# Designing a minibinder against a HEPN domain protein

The target is a HEPN domain-containing protein from Candidatus Desantisbacteria.

Target sequence: MAKKYNSKDLIKYTVAQMKRRRYATAHAFWVFAFENFLEEAYKKVTGSEPDPNLTNREITDLLGRRGYNWRQLKNLNWKRNQIIHNAFINEDESGEFSRLTEELGYVIFNDKKSLKERKEEIDTELALE

Starting binder sequence: MDEVRRLVERLREALRQGDIDEAFRLFFKLQGRVNERRLTRLFRRYFQSGEDTDEVVDEVIELASE

All structures and binding outcomes described here are computer predictions, not measurements.

## 1. Asp21Met, Arg41Tyr and Gln48Leu

With Asp21Met, Arg41Tyr and Gln48Leu, the design is expected to be a much weaker binder than the start. The binder's original Asp21, on helix 2, hydrogen-bonds to target Thr25 and the backbone of Ala24 and Thr25. Methionine cannot do this job, which may explain the loss, although the new complex is too uncertain to separate the substitutions.

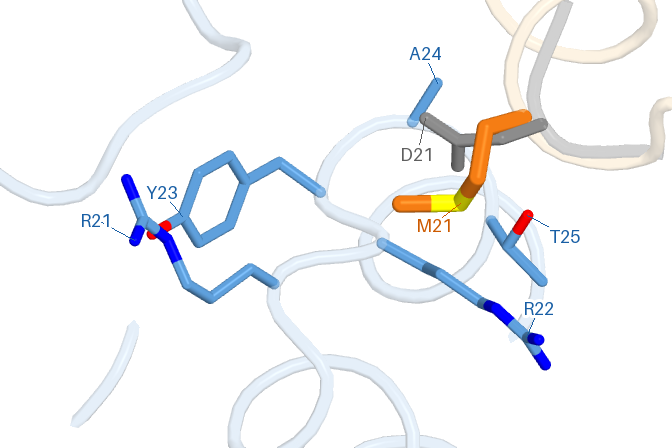
Asp21Met overlaid on the earlier pose near target Arg22 to Thr25, with the old side chain gray, the new one orange and target residues blue. Only one of the repeated predictions is pictured each time, with dashes for its possible hydrogen bonds; the text goes by what most predictions agree on, which may be fewer bonds.

## 2. Phe27Tyr and Gln31Arg

Pairing Phe27Tyr with Gln31Arg is predicted to be very damaging to the starting design. Both original binder residues lean on target Ile84. Tyr27 trades that contact for target Ala28, while Arg31, in the loop after helix 2, keeps it and adds a hydrogen bond to the Ile84 backbone. These modest changes do not explain so large a drop.

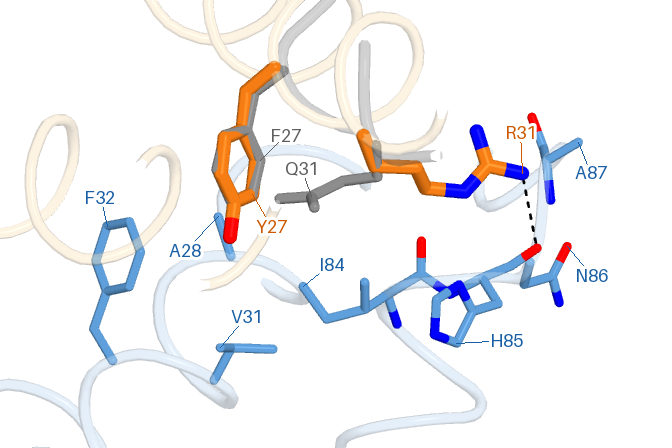
Phe27Tyr and Gln31Arg with target Ala28, Phe32 and Ile84.

## 3. Phe24Gln and Phe47Tyr

Phe24Gln and Phe47Tyr are expected to give a far weaker binder than the start. Binder Phe24 nestles among target Ala24, Thr25, Ala28, Phe29 and Phe32, whereas binder Phe47 only grazes target Tyr5. No reliable arrangement emerges for this design, but polar glutamine probably suits the largely nonpolar patch poorly.

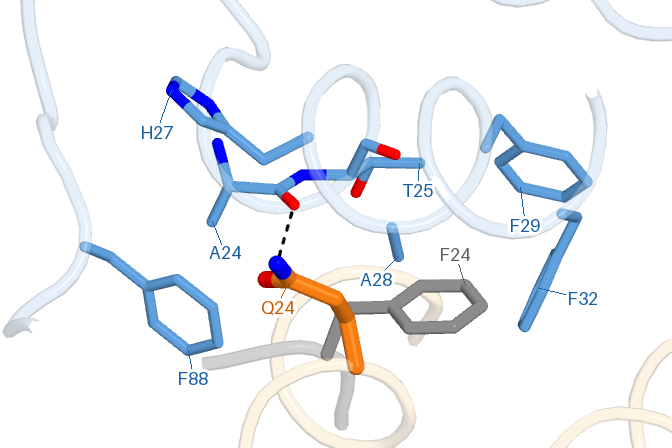
Phe24Gln with target Ala24, Thr25, Ala28, Phe29 and Phe32.

## 4. Asp21Ile and Arg44His

Introducing Asp21Ile and Arg44His into the starting design is predicted to be very harmful. Binder Arg44, on helix 3, lies across target Phe32, forms salt bridges with Glu35 and Glu39, and hydrogen-bonds to Asn36. Histidine is shorter and mostly neutral, and isoleucine cannot accept Asp21's hydrogen bonds. The new contacts are uncertain, but both polar anchors may be lost.

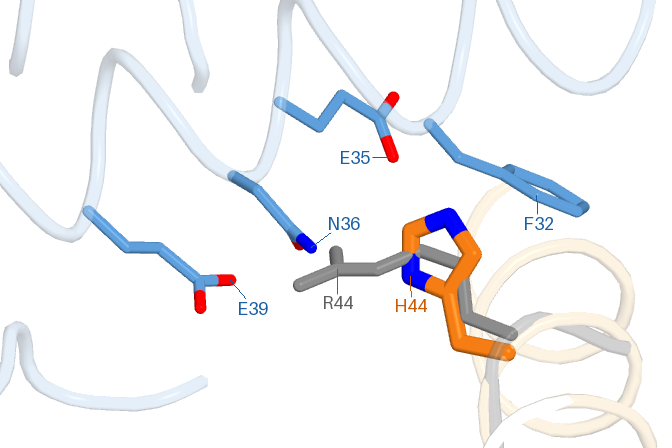
Arg44His overlaid on the earlier pose beside target Phe32, Glu35, Asn36 and Glu39.

## 5. Asp21Ser, Phe27Leu and Arg37His

This design carries Asp21Ser, Phe27Leu and Arg37His, and is expected to bind much more weakly than the start. Each substitution shrinks a contacting binder residue, including Arg37, which hydrogen-bonds to the target backbone at Pro52 and Leu54. Lost reach or charge is a plausible cause, though there is no dependable pose to check this against.

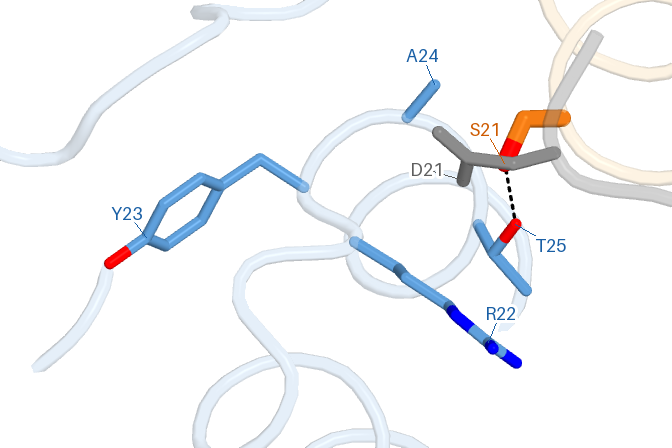
Asp21Ser beside target Arg22, Tyr23, Ala24 and Thr25.

## 6. Asp21Glu and Gln48Met

Together, Asp21Glu and Gln48Met are predicted to be advantageous, and both are carried forward in the best design so far. Binder Glu21 keeps aspartate's hydrogen bonds and, being longer, also reaches the backbone of target Tyr23. On helix 3, Gln48 had hydrogen-bonded to the backbone of target Tyr5; Met48 lays a nonpolar chain against target Tyr5, Leu10 and Phe29. Binder Phe27 also picks up target Ala28. Either substitution could supply the gain.

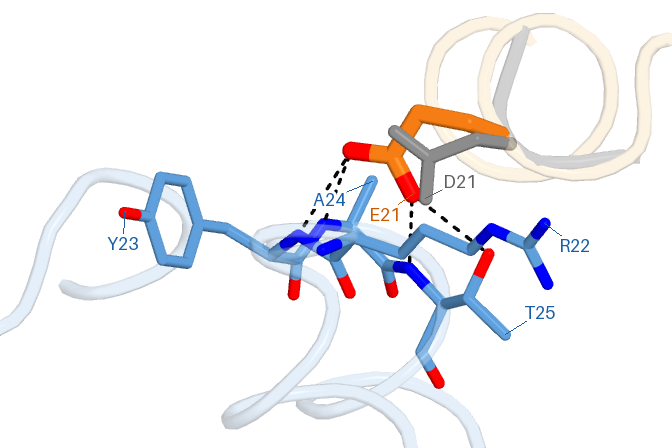
Asp21Glu beside target Arg22, Tyr23, Ala24 and Thr25.

## 7. Phe24Met, Glu59Ser and Val60Ile

Adding Phe24Met, Glu59Ser and Val60Ile is expected to make a stronger binder, and all three join the best design so far. Binder Met24 covers the same patch as phenylalanine, except for target Phe29. Elsewhere, binder Phe28 gains target Ala87 and binder Phe43 gains target Phe32, while Met48 loses its packing against target Tyr5.

Flexible methionine may let its neighbours settle closer. Positions 59 and 60, on helix 4, have no lasting contact with the target, but could contribute indirectly.

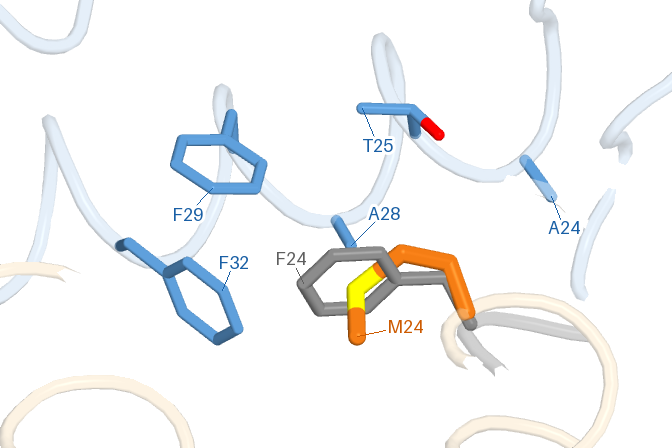
Phe24Met with target Ala24, Thr25, Ala28, Phe29 and Phe32.

## 8. Phe27Tyr, Glu36Ser and Ser49Thr

Phe27Tyr, Glu36Ser and Ser49Thr are predicted to be tolerated, but bring no gain and are not kept. Binder Tyr27 holds target Phe32 while releasing Ala28 and Ile84, and Thr49 only brushes target Tyr5. Ser36 gives up glutamate's salt bridge to target Arg80. Binder Arg37 may compensate, since it gains a salt bridge to target Glu39 and a hydrogen bond to the Asp51 backbone.

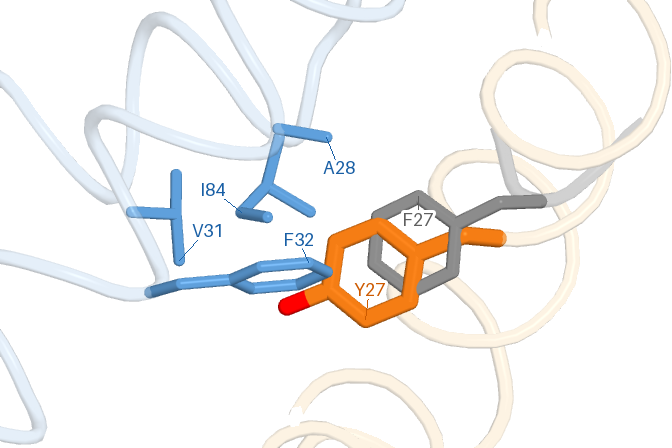
Phe27Tyr with target Ala28, Val31, Phe32 and Ile84.

## 9. Glu36Leu, Thr40Leu and Phe47Asp

The combination of Glu36Leu, Thr40Leu and Phe47Asp is predicted to be very damaging to the best design so far. Binder Phe47 had rested against target Phe29 and Leu128; Asp47 instead meets target Ala2 to Tyr5. Both new leucines touch target Phe32 and Glu35. The binder shifts, and its Glu21 loses hydrogen bonds to the target backbone at Tyr23 and Ala24. Remodelling helix 3 thus seems to disturb the anchor on helix 2.

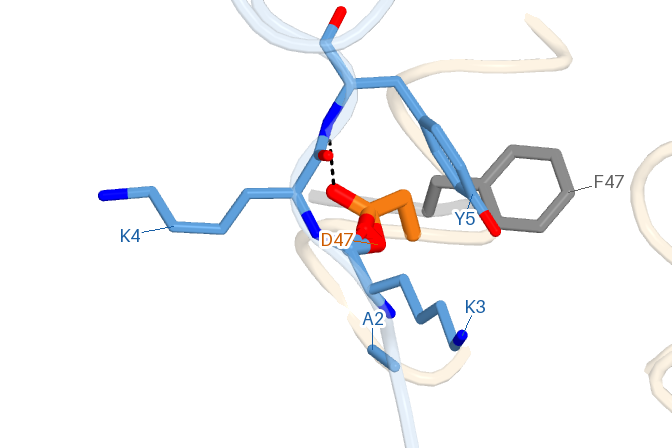
Phe47Asp near target Ala2 to Tyr5, with the old binder overlaid on the new pose.

## 10. Glu36Tyr and Arg44Tyr

With Glu36Tyr and Arg44Tyr, a much weaker binder is expected. Binder Tyr36 sits against target Ile84 and His85, and Tyr44 against target Phe32 and Asn36. Neutral rings cannot form the former salt bridges to target Arg80 and Glu39, however, and binder Phe27 and Phe28 also lose some packing. The new contacts apparently fail to cover these losses.

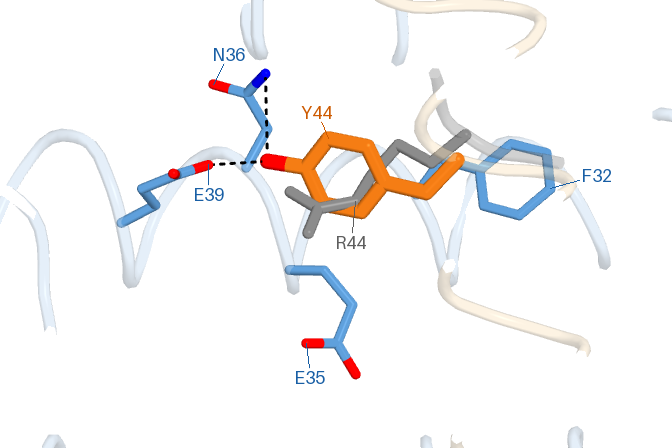
Arg44Tyr with target Phe32, Glu35, Asn36 and Glu39.

## 11. Phe28Val, Arg41Ala and Arg44Leu

Phe28Val, Arg41Ala and Arg44Leu are predicted to be severely harmful. In the best design so far, binder Phe28 spans target Ala24, His27, Ala28, Ile83, Ile84, Ala87 and Ile89. Valine is probably too small to fill this site, and Leu44 has no charge to pair with target Glu39. The altered binder cannot be placed with confidence.

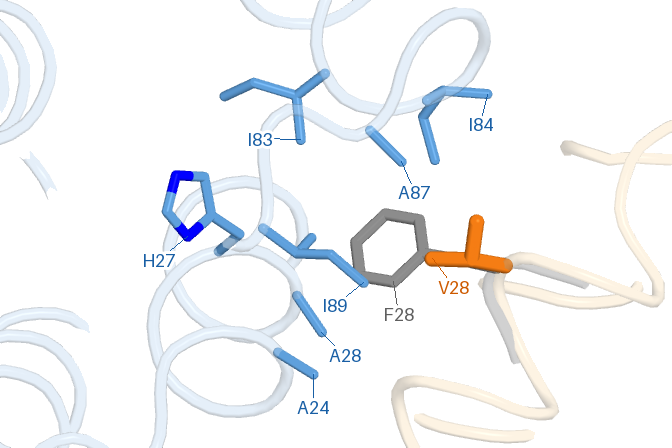
Phe28Val overlaid on the earlier pose among target His27, Ala28, Ile83, Ile84 and Ile89.

## 12. Glu36Tyr, Thr40Asn and Met48Ile

A design with Glu36Tyr, Thr40Asn and Met48Ile is expected to be a far weaker binder. Its geometry is unresolved, so only the old contacts offer clues. Binder Glu36 pairs with target Arg80, Thr40 touches target Phe32, and Met48 reaches target Leu10 and Asn36. Branched isoleucine may fit less well than methionine, but any of the substitutions could be responsible.

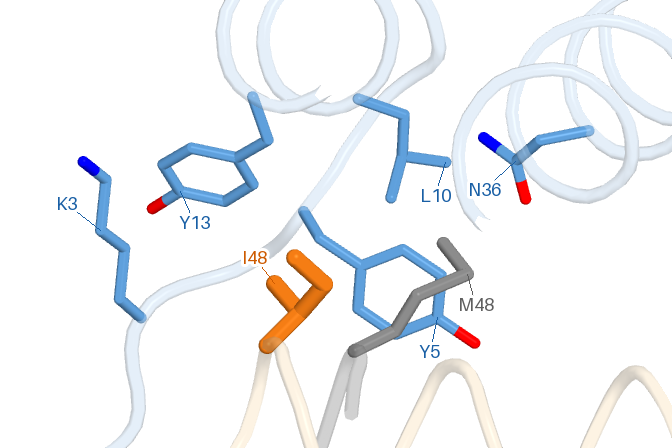
Met48Ile with target Tyr5, Leu10, Tyr13 and Asn36.

## 13. Glu21Ile and Glu36His

Combining Glu21Ile and Glu36His is predicted to be highly damaging. The binder loses both the carboxylate that grips the target backbone from Tyr23 to Thr25 and the one facing target Arg80. No trustworthy pose results. Since design 8 tolerates losing Glu36, position 21 is the likelier cause, though histidine may carry its own cost.

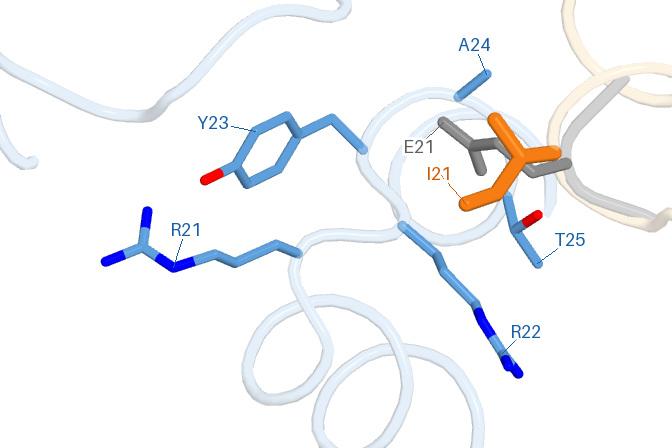
Glu21Ile overlaid on the earlier pose near target Arg22 to Thr25.

## 14. Arg41Ile and Met48Tyr

Arg41Ile with Met48Tyr is expected to bind far more weakly than the best design so far. Binder Ile41 settles against target Pro52, which arginine only skimmed. Tyr48 lies along target Lys3, Lys4 and Tyr5, abandoning methionine's contacts with Leu10 and Asn36. That exchange may be costly, as may the packing lost by binder Phe27 and Phe28.

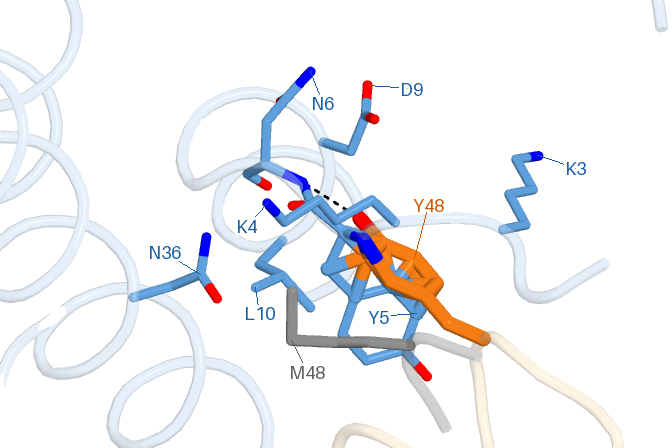
Met48Tyr with target Lys3, Lys4, Tyr5, Leu10 and Asn36.

## 15. Leu42Ile and Met48Glu

For Leu42Ile and Met48Glu, the predicted effect is harmful, though less so than in the previous design. Binder position 42 makes no persistent target contact either way. Glu48 hydrogen-bonds to the target backbone at Lys3 and Tyr5 but no longer touches Leu10 or Asn36. This suggests that polar contacts do not replace methionine's packing here.

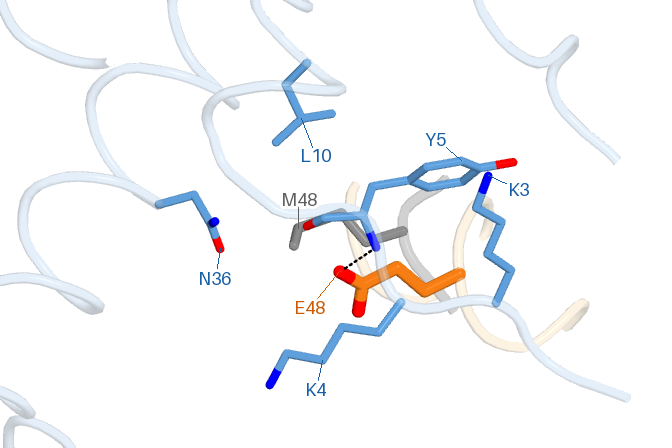
Met48Glu with target Lys3, Lys4, Tyr5, Leu10 and Asn36.

## 16. Glu21Asp, Phe27Tyr and Glu36Ser

Glu21Asp, Phe27Tyr and Glu36Ser are predicted to be harmless, roughly matching the best design so far without replacing it. Binder Asp21 still hydrogen-bonds to target Thr25, though no longer to Tyr23 or Ala24, so a shorter carboxylate seems sufficient. Tyr27 touches target Phe32 and Ile84. As Ser36 lets go of target Arg80, binder Arg37 again pairs with target Glu39.

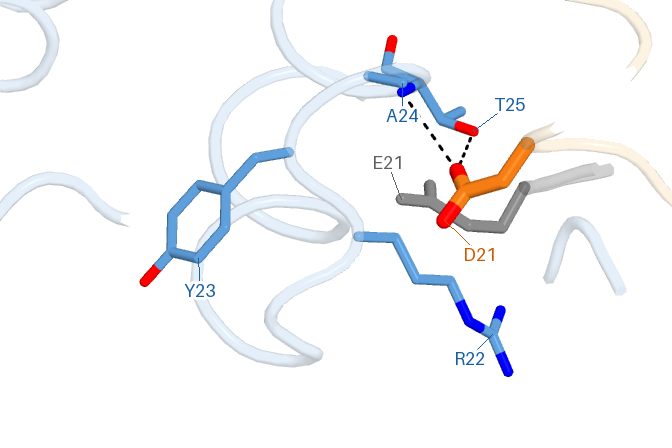
Glu21Asp beside target Arg22, Tyr23, Ala24 and Thr25.

## 17. Phe27Tyr, Glu36Ser and Asp54Glu

With Phe27Tyr, Glu36Ser and Asp54Glu, binding is expected to be about unchanged, and the substitutions are not kept. Binder position 54, on helix 4, does not engage the target steadily. The rest echoes design 8: Tyr27 retains only target Phe32, and a salt bridge from binder Arg37 to target Glu39 may offset the one lost at position 36.

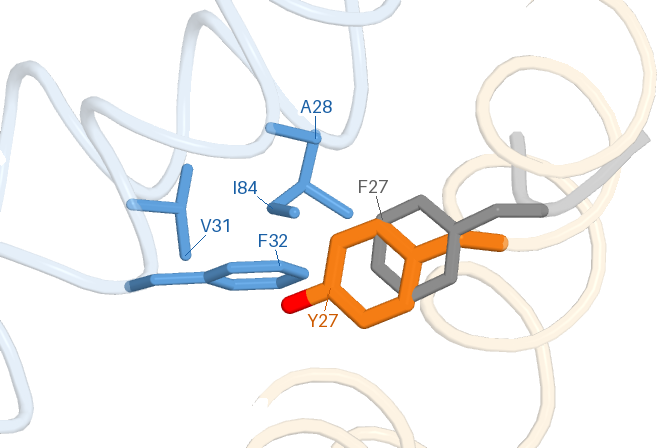
Phe27Tyr with target Ala28, Val31, Phe32 and Ile84.

## 18. Met24Tyr and Arg41Gly

Met24Tyr and Arg41Gly together are predicted to be very damaging. The new interface cannot be modelled reliably. Phenylalanine fits at binder position 24 in the starting design, so tyrosine's hydroxyl may be more troublesome than its ring near target Ala28 and Phe32. Glycine could also destabilize binder helix 3.

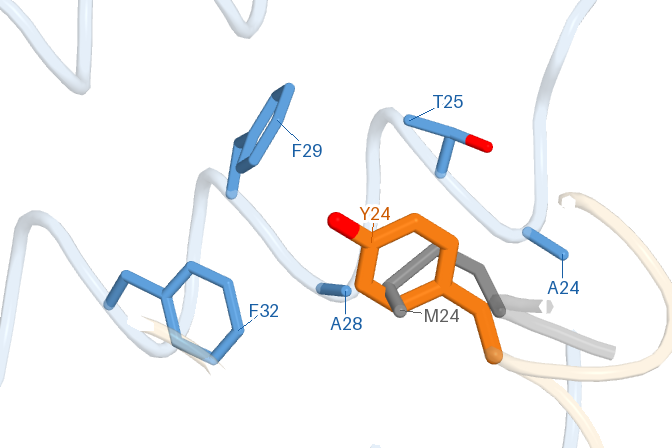
Met24Tyr with target Ala24, Thr25, Ala28, Phe29 and Phe32.

## The final design

Design 7 is the best overall and is expected to be a much stronger binder than the start. It carries Asp21Glu, Phe24Met, Gln48Met, Glu59Ser and Val60Ile.

Final sequence: MDEVRRLVERLREALRQGDIEEAMRLFFKLQGRVNERRLTRLFRRYFMSGEDTDEVVDSIIELASE

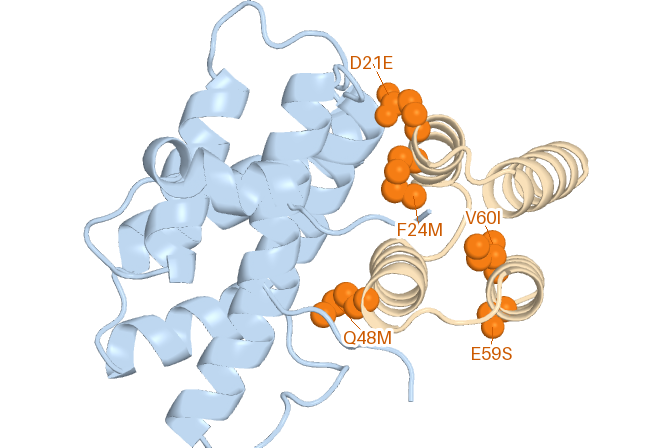
The final complex, with the target pale blue, the binder pale orange and side chains that differ from the start as orange spheres.

## What this target wants from a binder

The predictions favor a nonpolar core flanked by charged anchors, though no substitution is tested alone, so each preference is an inference.

On binder helix 2, they favor glutamate or aspartate at 21 to grip the target backbone around Thr25. Position 24 suits methionine or phenylalanine against target Ala28 and Phe32, and position 28 suits a large ring beside target Ile83 and Ile84. On helix 3, they favor arginine at 44, facing target Glu39, and flexible, nonpolar methionine at 48, reaching target Leu10. Binder Thr40, Phe43 and Phe47 extend the core over target Phe32 and Phe29.

Tyrosine at binder position 27 and serine at 36 are tolerated together. The predictions argue against losing the charge at 21 or 44, adding polar groups at 24 or 47, shrinking 28, or putting a bulky neutral residue at 36. Every design replacing binder Arg41 also fares much worse, although its light contact with the target does not explain why.